Engineer: The target is an EthD domain-containing protein from Fusarium: MAQVLVVYPSGPSFDMDYYLKTHMPLVASKWGPLGLKNYKILNFQEGAPYQVQATLEWESVEVFDKAAANEVAKEIFGDIKNFYNGEPMLLKGPVVAHESVSSS

The starting nanobody, numbered sequentially along its chain, is: EVQLVESGGGLVQPGGSLRLSCAASRFYFEFANMYWVRQAPGKGLEWVSEIRAFSGTIKYPDSVKGRFTISRDNAKNTLYLQMNSLRPEDTAVYYCAATPISHLGYRDPLNAPYRGQGTLVTVSS

Here is the predicted structure of the unmutated complex.
Amino acid sequence: MAQVLVVYPSGPSFDMDYYLKTHMPLVASKWGPLGLKNYKILNFQEGAPYQVQATLEWESVEVFDKAAANEVAKEIFGDIKNFYNGEPMLLKGPVVAHESVSSS
Amino acid sequence: EVQLVESGGGLVQPGGSLRLSCAASRFYFEFANMYWVRQAPGKGLEWVSEIRAFSGTIKYPDSVKGRFTISRDNAKNTLYLQMNSLRPEDTAVYYCAATPISHLGYRDPLNAPYRGQGTLVTVSS
């Protein structure tokens, strides 16, 4: 199990409406068949060095690397200019622990 | 896999000019951050120029600022370095380097995951 984090530094404009209504549905439609399991979009609190993060769940880093090299990924990457006028960061790695914490 | 092939190096007199090219293949060039780095004889790698894919930001160290111009042609998958007012200390093997979109968290040009084999530039009278 692996996560891919797409992180958008603060400062440049970010169109959250386009991101949620157009970009992420595009991502799901193109990468879902190739192994994307789910995603969460985080809107960071004001003053953070980053404004938005997408957490993409994949079976493995290798499965993501293959999906990112697939021709369908070109449309995903080419769409970034339509909602963000800065440079995203992409970080990835295997999940080495996943535990539930019971409060009771 | 990823290929970066530099060309355009050679012997030039001080004050002269050269244009280096880097042909890129087997990755999405238009979404990659691209760099020039160099290694002078007996020295370590030195960052020379940066052009970023998304922001379009271009940066140079003081040692080459005003003399070197990085550019890219995304339609031809080619990176360029125009070098003017060359000095003997610019003598080095020049490398093209790349950080593809799948690695955009890695921002050190000297540790970019991909680097070509280099092209030699000799500045001598």

Analyst: All structures and effects on binding here are computed, not measured, and reflect how a structure prediction model rates the interface.

Engineer: What do F31E and R52N do together? The binder's Phe31, in CDR1, rests against target Lys74, Phe77 and Gly78, and its Arg52, in CDR2, forms a salt bridge with target Glu87.

Analyst: Predicted affinity falls sharply, and the nanobody cannot be placed reliably. Losing both an aromatic cover for the target's helical surface and a charge pair is a likely cause, though their shares cannot be separated here.

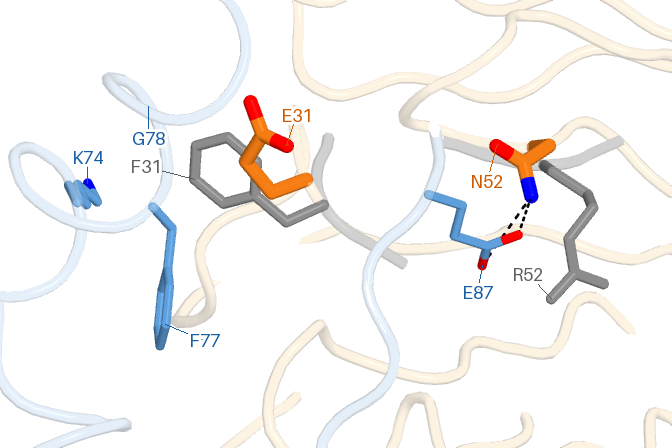
F31E and R52N near target Lys74, Phe77, Gly78 and Glu87, with old side chains gray, new ones orange and target residues blue. Here and below, any dashes link polar atoms that lie close in one sampled model; the text counts only contacts that most of the models share.

Engineer: What about F31W with G105M? The first changes that same ring, and the second replaces a CDR3 glycine whose backbone hydrogen bonds to that of target Leu90.

Analyst: The variant scores about level with the start, which remains the running best. Tryptophan touches the same target residues as phenylalanine, and methionine keeps the backbone bond, so each seems to fill the existing role without adding to it.

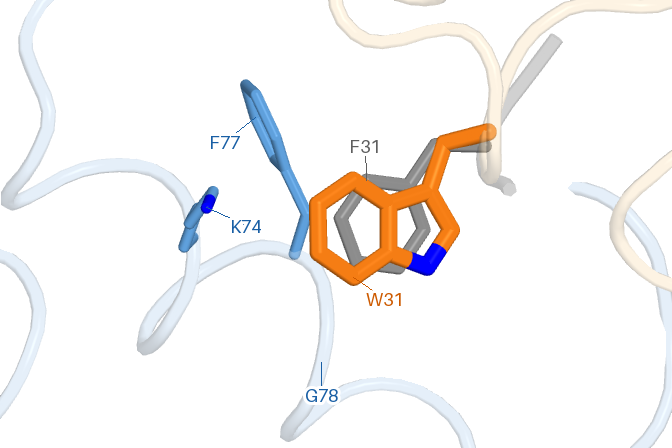
F31W beside target Lys74, Phe77 and Gly78.

Engineer: In CDR2, Phe54 lies against target Ile80, Glu87 and Pro88. How does F54N fare?

Analyst: It is expected to reduce affinity, and no dependable pose emerges. A small polar amide is probably a poor replacement for a ring against the nonpolar isoleucine and proline.

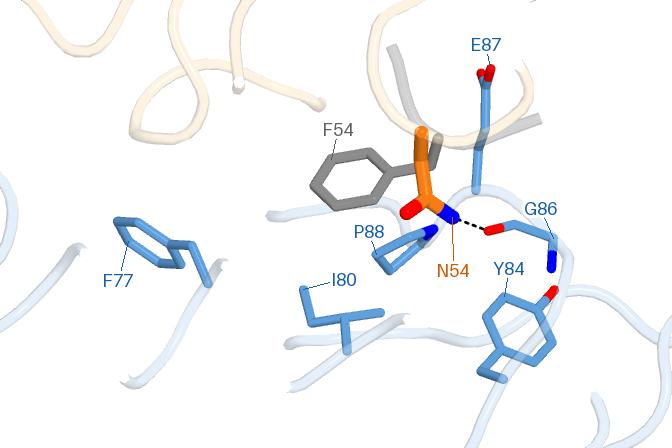
F54N with target Ile80, Glu87, Pro88 and their neighbors.

Engineer: Suppose Y28V accompanies F31E. Tyr28, in CDR1, hydrogen bonds to the backbone of target Asn70 and, like binder Phe31, touches target Lys74.

Analyst: This pair scores below the running best, and its binding mode is uncertain. Removing both rings plausibly leaves CDR1 with too little surface to lay against the target, but neither substitution is isolated.

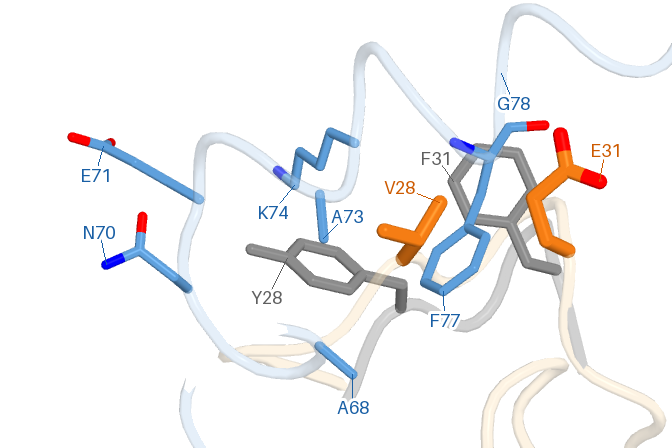
Y28V and F31E near target Asn70, Lys74, Phe77 and Gly78.

Engineer: Ser102, in CDR3, makes a backbone hydrogen bond to target Lys92. What happens with S102G?

Analyst: It is predicted to be tolerated, with no clear gain, so serine stays. Glycine only grazes target Leu90 and Lys92, and the level result suggests that the serine side chain contributes little.

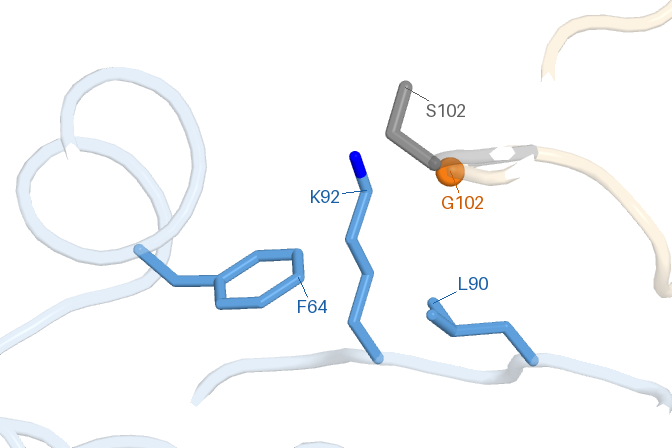
S102G beside target Phe64, Leu90 and Lys92.

Engineer: And S102F, putting a ring at that same contact with target Lys92?

Analyst: The modelled interface deteriorates. There is no trustworthy pose to inspect, but a large ring may be hard to fit without displacing CDR3.

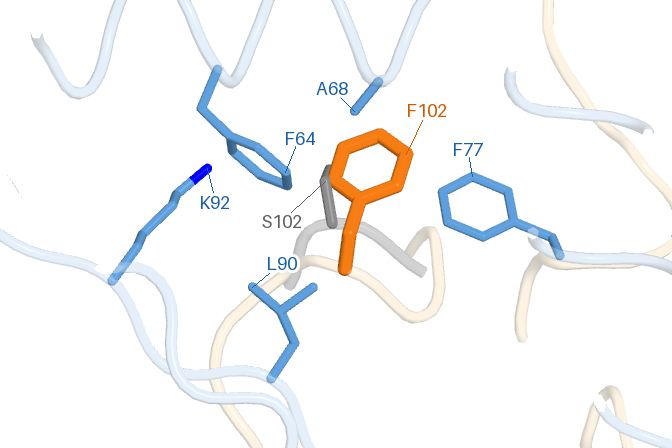
S102F among target Phe64, Ala68, Phe77, Leu90 and Lys92.

Engineer: Further along CDR3, Leu104 sits against target Met89. What does L104F do?

Analyst: Predicted affinity rises, and this variant becomes the running best. The new ring lies against target Glu87. Its flat face may cover the carbon portion of the glutamate side chain in a way leucine cannot.

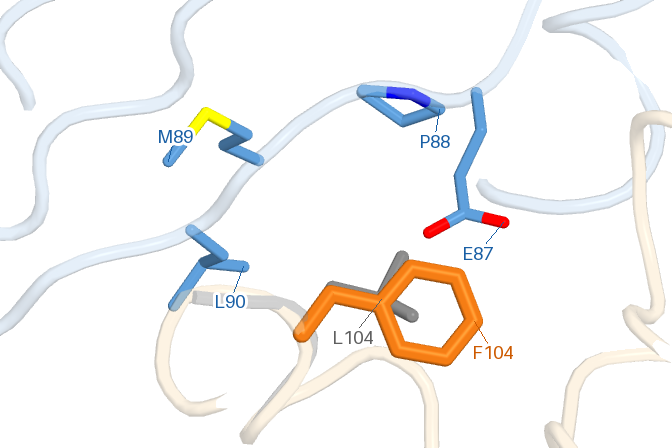
L104F near target Glu87, Pro88, Met89 and Leu90.

Engineer: With L104F carried forward, how does S102W compare? The serine it replaces still bonds to target Lys92.

Analyst: It scores below the running best. Tryptophan keeps the backbone bond and reaches target Phe64, Ala68 and Phe77. Elsewhere, however, binder Tyr28 loses its bond to target Asn70, binder Glu30 its salt bridge with target Lys74, and binder Phe104 its contact with target Glu87. The bulk seems to shift the nanobody, costing more than the local packing returns.

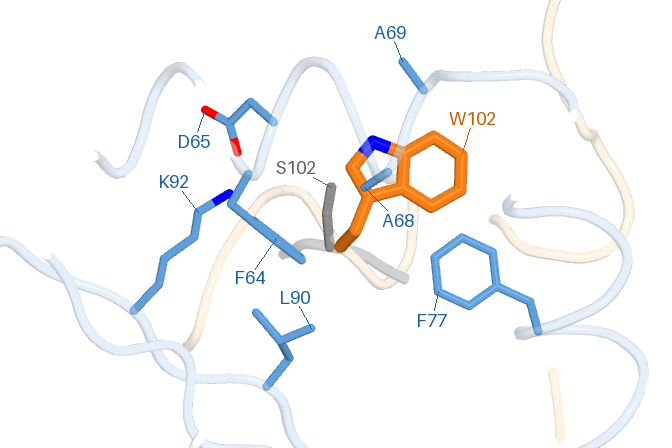
S102W with target Phe64, Ala68, Phe77 and Lys92 nearby.

Engineer: The binder's Tyr28 now hydrogen bonds to the backbones of target Asn70 and Glu71 and leans on target Lys74. What follows from Y28K?

Analyst: It is predicted to be severely damaging, leaving no convincing bound arrangement. Lysine removes the ring and would bring a positive charge close to the target's own lysine, and either could contribute.

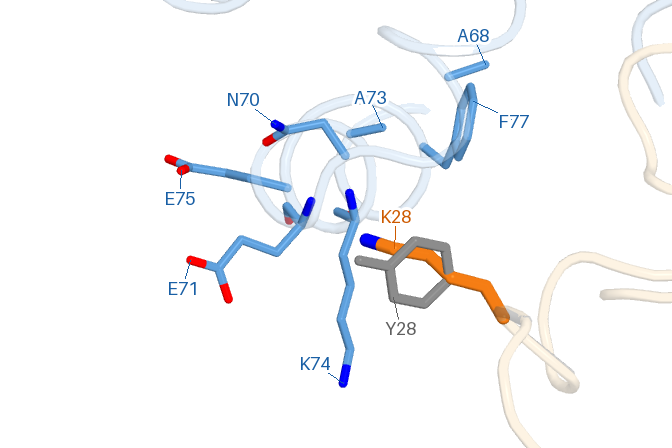
Y28K, laid onto the earlier design's pose, near target Asn70, Glu71 and Lys74.

Engineer: Ile101, in CDR3, touches target Phe77. What about I101Y?

Analyst: Predicted affinity falls. Tyrosine keeps that contact and adds target Ile80, Pro88 and Leu90, while binder Phe104 gains target Met89, so the contacts do not explain the decline. One possibility is that the hydroxyl is costly to bury among nonpolar residues.

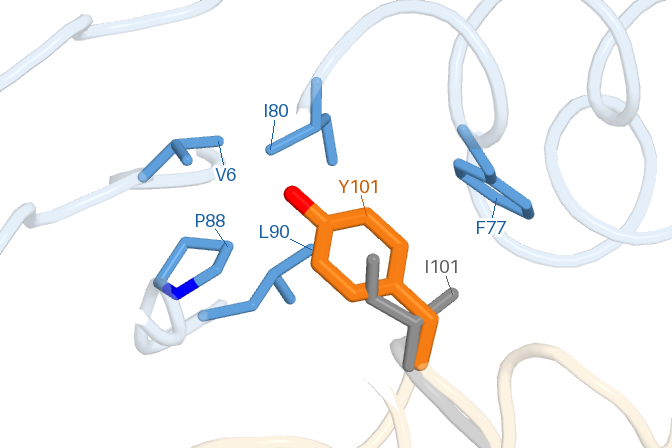
I101Y among target Val6, Phe77, Ile80, Pro88 and Leu90.

Engineer: How do F31I and R52I fare, replacing the ring against target Lys74, Phe77 and Gly78 and the salt bridge to target Glu87?

Analyst: Together they score far below the running best, with no reliable placement. Isoleucine is nonpolar, but it offers neither a flat aromatic face nor a positive charge. Either loss, or both, could be responsible.

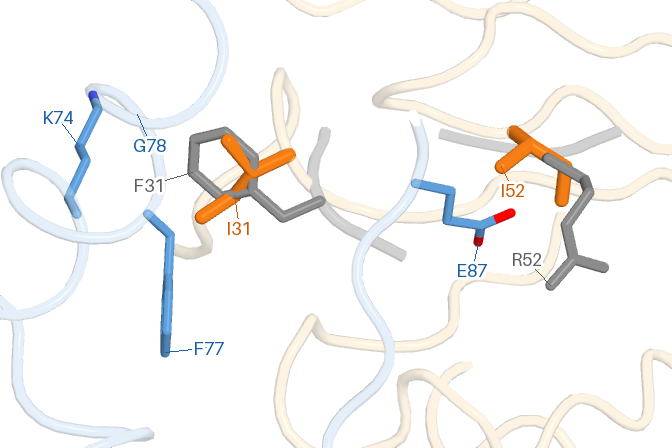
F31I and R52I near target Lys74, Phe77, Gly78 and Glu87.

Engineer: In CDR3, Phe104 rests on target Glu87, and Arg107 now forms a salt bridge with it. What do F104Y and R107Y do?

Analyst: Predicted affinity is essentially unchanged, and neither is kept. Binder Tyr104 touches target Glu87 and Met89 and takes over the backbone bond to target Leu90 from binder Gly105. Binder Tyr107 makes no lasting contact, but its neighbor Tyr106 now touches target Lys92 and bonds to its backbone. These gains may offset the lost salt bridge.

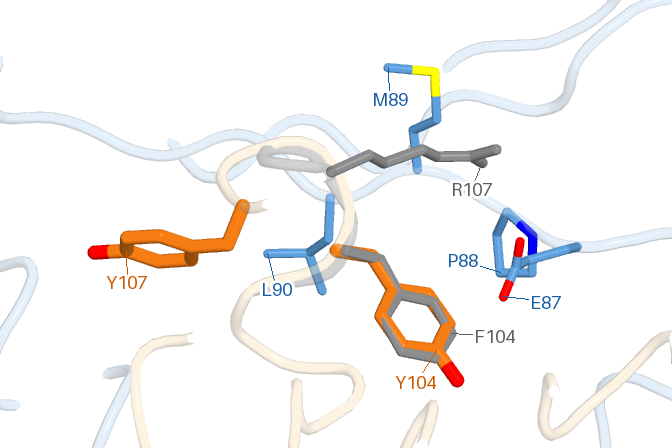
F104Y and R107Y beside target Glu87, Pro88, Met89 and Leu90.

Engineer: Y28F removes only the hydroxyl from the tyrosine that bonds to target Asn70 and Glu71 and touches target Lys74. What is the effect?

Analyst: The modelled interface improves greatly, making this the running best. Phenylalanine nestles against target Ala69, Glu71, Lys74 and Phe77, although binder Glu30 loses its salt bridge with target Lys74. With no hydroxyl needing a polar partner, the ring can probably settle more fully against the helical surface, and that packing appears to outweigh the lost polar contacts.

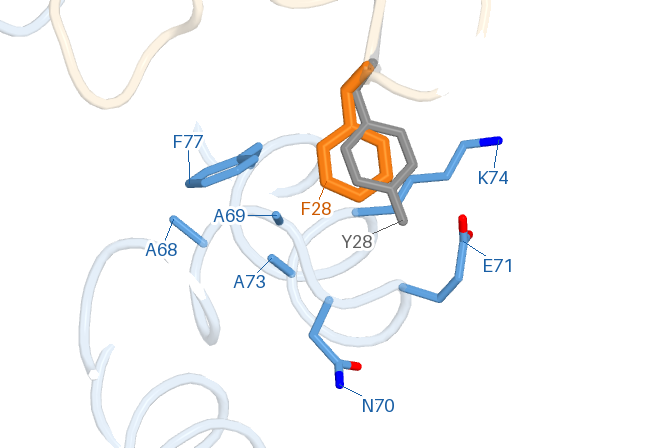
Y28F among target Ala69, Asn70, Glu71, Lys74 and Phe77.

Engineer: On top of Y28F and L104F, what about S55T with S102P? Ser55, in CDR2, has no stable contact, while binder Ser102 touches target Phe64 and bonds to target Lys92.

Analyst: The pair is expected to enhance affinity, and both join the running best. Threonine reaches target Gly86, and proline meets target Ala68 while keeping the backbone bond. Binder Phe31 no longer touches target Lys74. The added methyl group may improve packing, and the compact proline may steady CDR3 without the bulk of an aromatic ring, but neither can be credited alone.

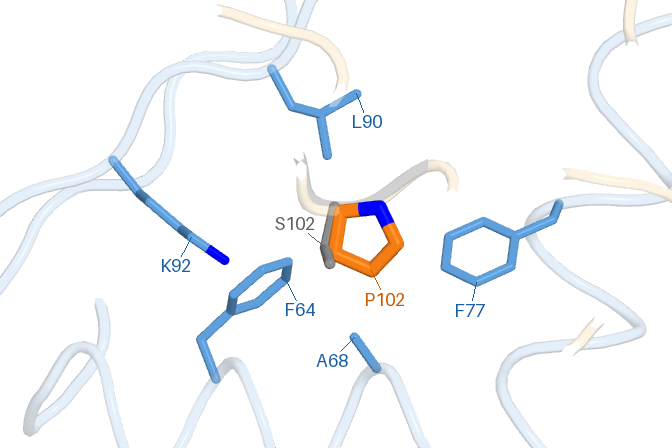
S102P near target Phe64, Ala68 and Lys92.

Engineer: The binder's Gly105 still pairs its backbone with that of target Leu90. How does G105V compare?

Analyst: It is predicted to be damaging. Valine only brushes target Leu90 and Leu91, and the backbone bond is gone. Since methionine keeps that bond in an earlier variant, the difficulty is probably valine's branching next to the backbone more than its size.

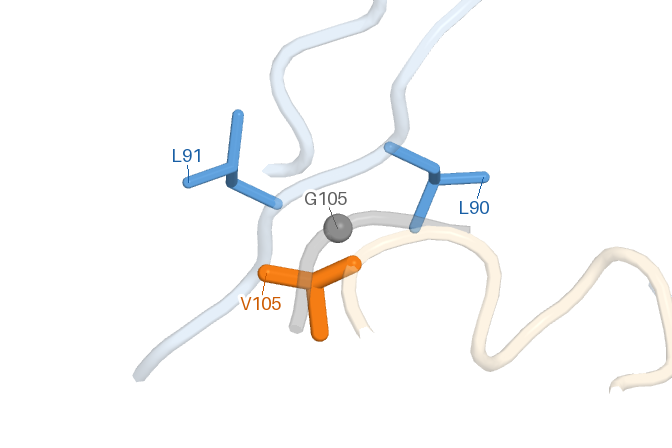
G105V beside target Leu90 and Leu91.

Engineer: What does R52N do alone, replacing the arginine that pairs with target Glu87?

Analyst: Predicted affinity drops steeply. Asparagine still hydrogen bonds to the glutamate, but the surrounding packing changes. Binder Phe54 loses target Ile80, binder Pro102 loses target Ala68, and binder Phe104 moves from target Glu87 to Pro88 and Met89, while binder Phe31 regains target Lys74. A short neutral side chain apparently cannot replace the charge and reach of arginine.

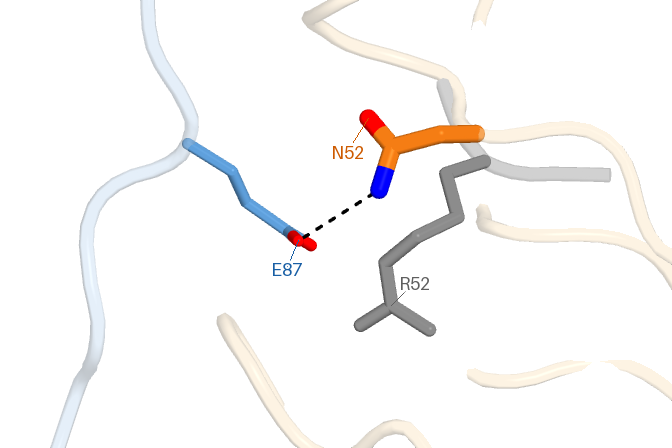
R52N beside target Glu87.

Engineer: And F28V with R52E? These replace the ring against target Ala69, Glu71, Lys74 and Phe77, and the same partner of target Glu87.

Analyst: The modelled interface deteriorates badly, and no credible pose remains. The new glutamate would be expected to repel the target's, while valine offers much less packing surface. The pair does not show which matters more.

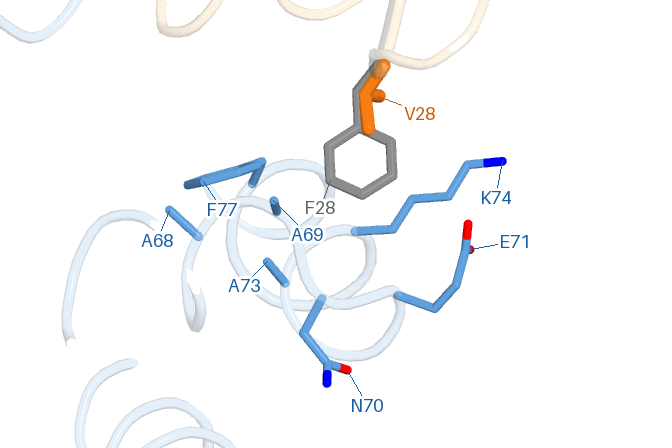
F28V, with the variant laid onto the earlier design's pose, near target Ala69, Glu71, Lys74 and Phe77.

Engineer: What if F28V alone replaces that ring on the helical surface, leaving binder Arg52 in place?

Analyst: This is expected to reduce affinity greatly. Valine retains only the contact with target Lys74. It seems too short to span the patch, so nonpolar character alone does not appear sufficient.

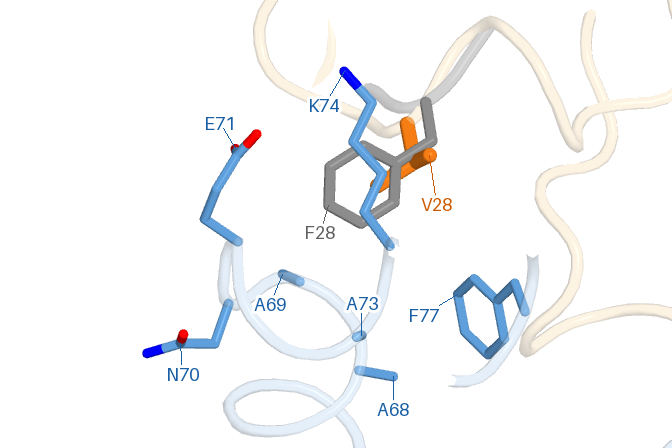
F28V among target Ala69, Glu71, Lys74 and Phe77.

Engineer: Which design is best overall?

Analyst: The one carrying Y28F, S55T, S102P and L104F, which scores far above the start and has a confidently predicted interface: EVQLVESGGGLVQPGGSLRLSCAASRFFFEFANMYWVRQAPGKGLEWVSEIRAFTGTIKYPDSVKGRFTISRDNAKNTLYLQMNSLRPEDTAVYYCAATPIPHFGYRDPLNAPYRGQGTLVTVSS

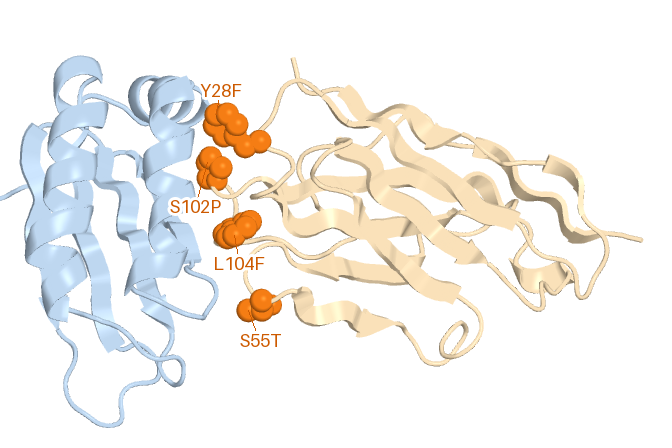
The whole final complex, with the target pale blue, the binder pale orange and side chains that differ from the start as orange spheres.

Engineer: What does this target want from a binder?

Analyst: The predictions favor aromatic packing on the helical surface around target Phe77, together with a positive charge at target Glu87. On the binder, the clearest preferences are phenylalanine at 28 and arginine at 52. Phenylalanine is also favored at 54 and 104, and isoleucine over tyrosine at 101. An aromatic ring seems to suit 31, though that evidence comes only from paired substitutions.

Along the target's strand, the predictions favor keeping the backbone bonds to Leu90 and Lys92, with glycine at binder position 105 and a compact residue at 102, where proline does best in company with threonine at 55. They argue against valine or lysine at 28, losing the positive charge at 52, a small polar residue at 54, large aromatics at 102 and valine at 105. As tyrosine at 101 and tryptophan at 102 illustrate, touching more of the target does not by itself raise predicted affinity.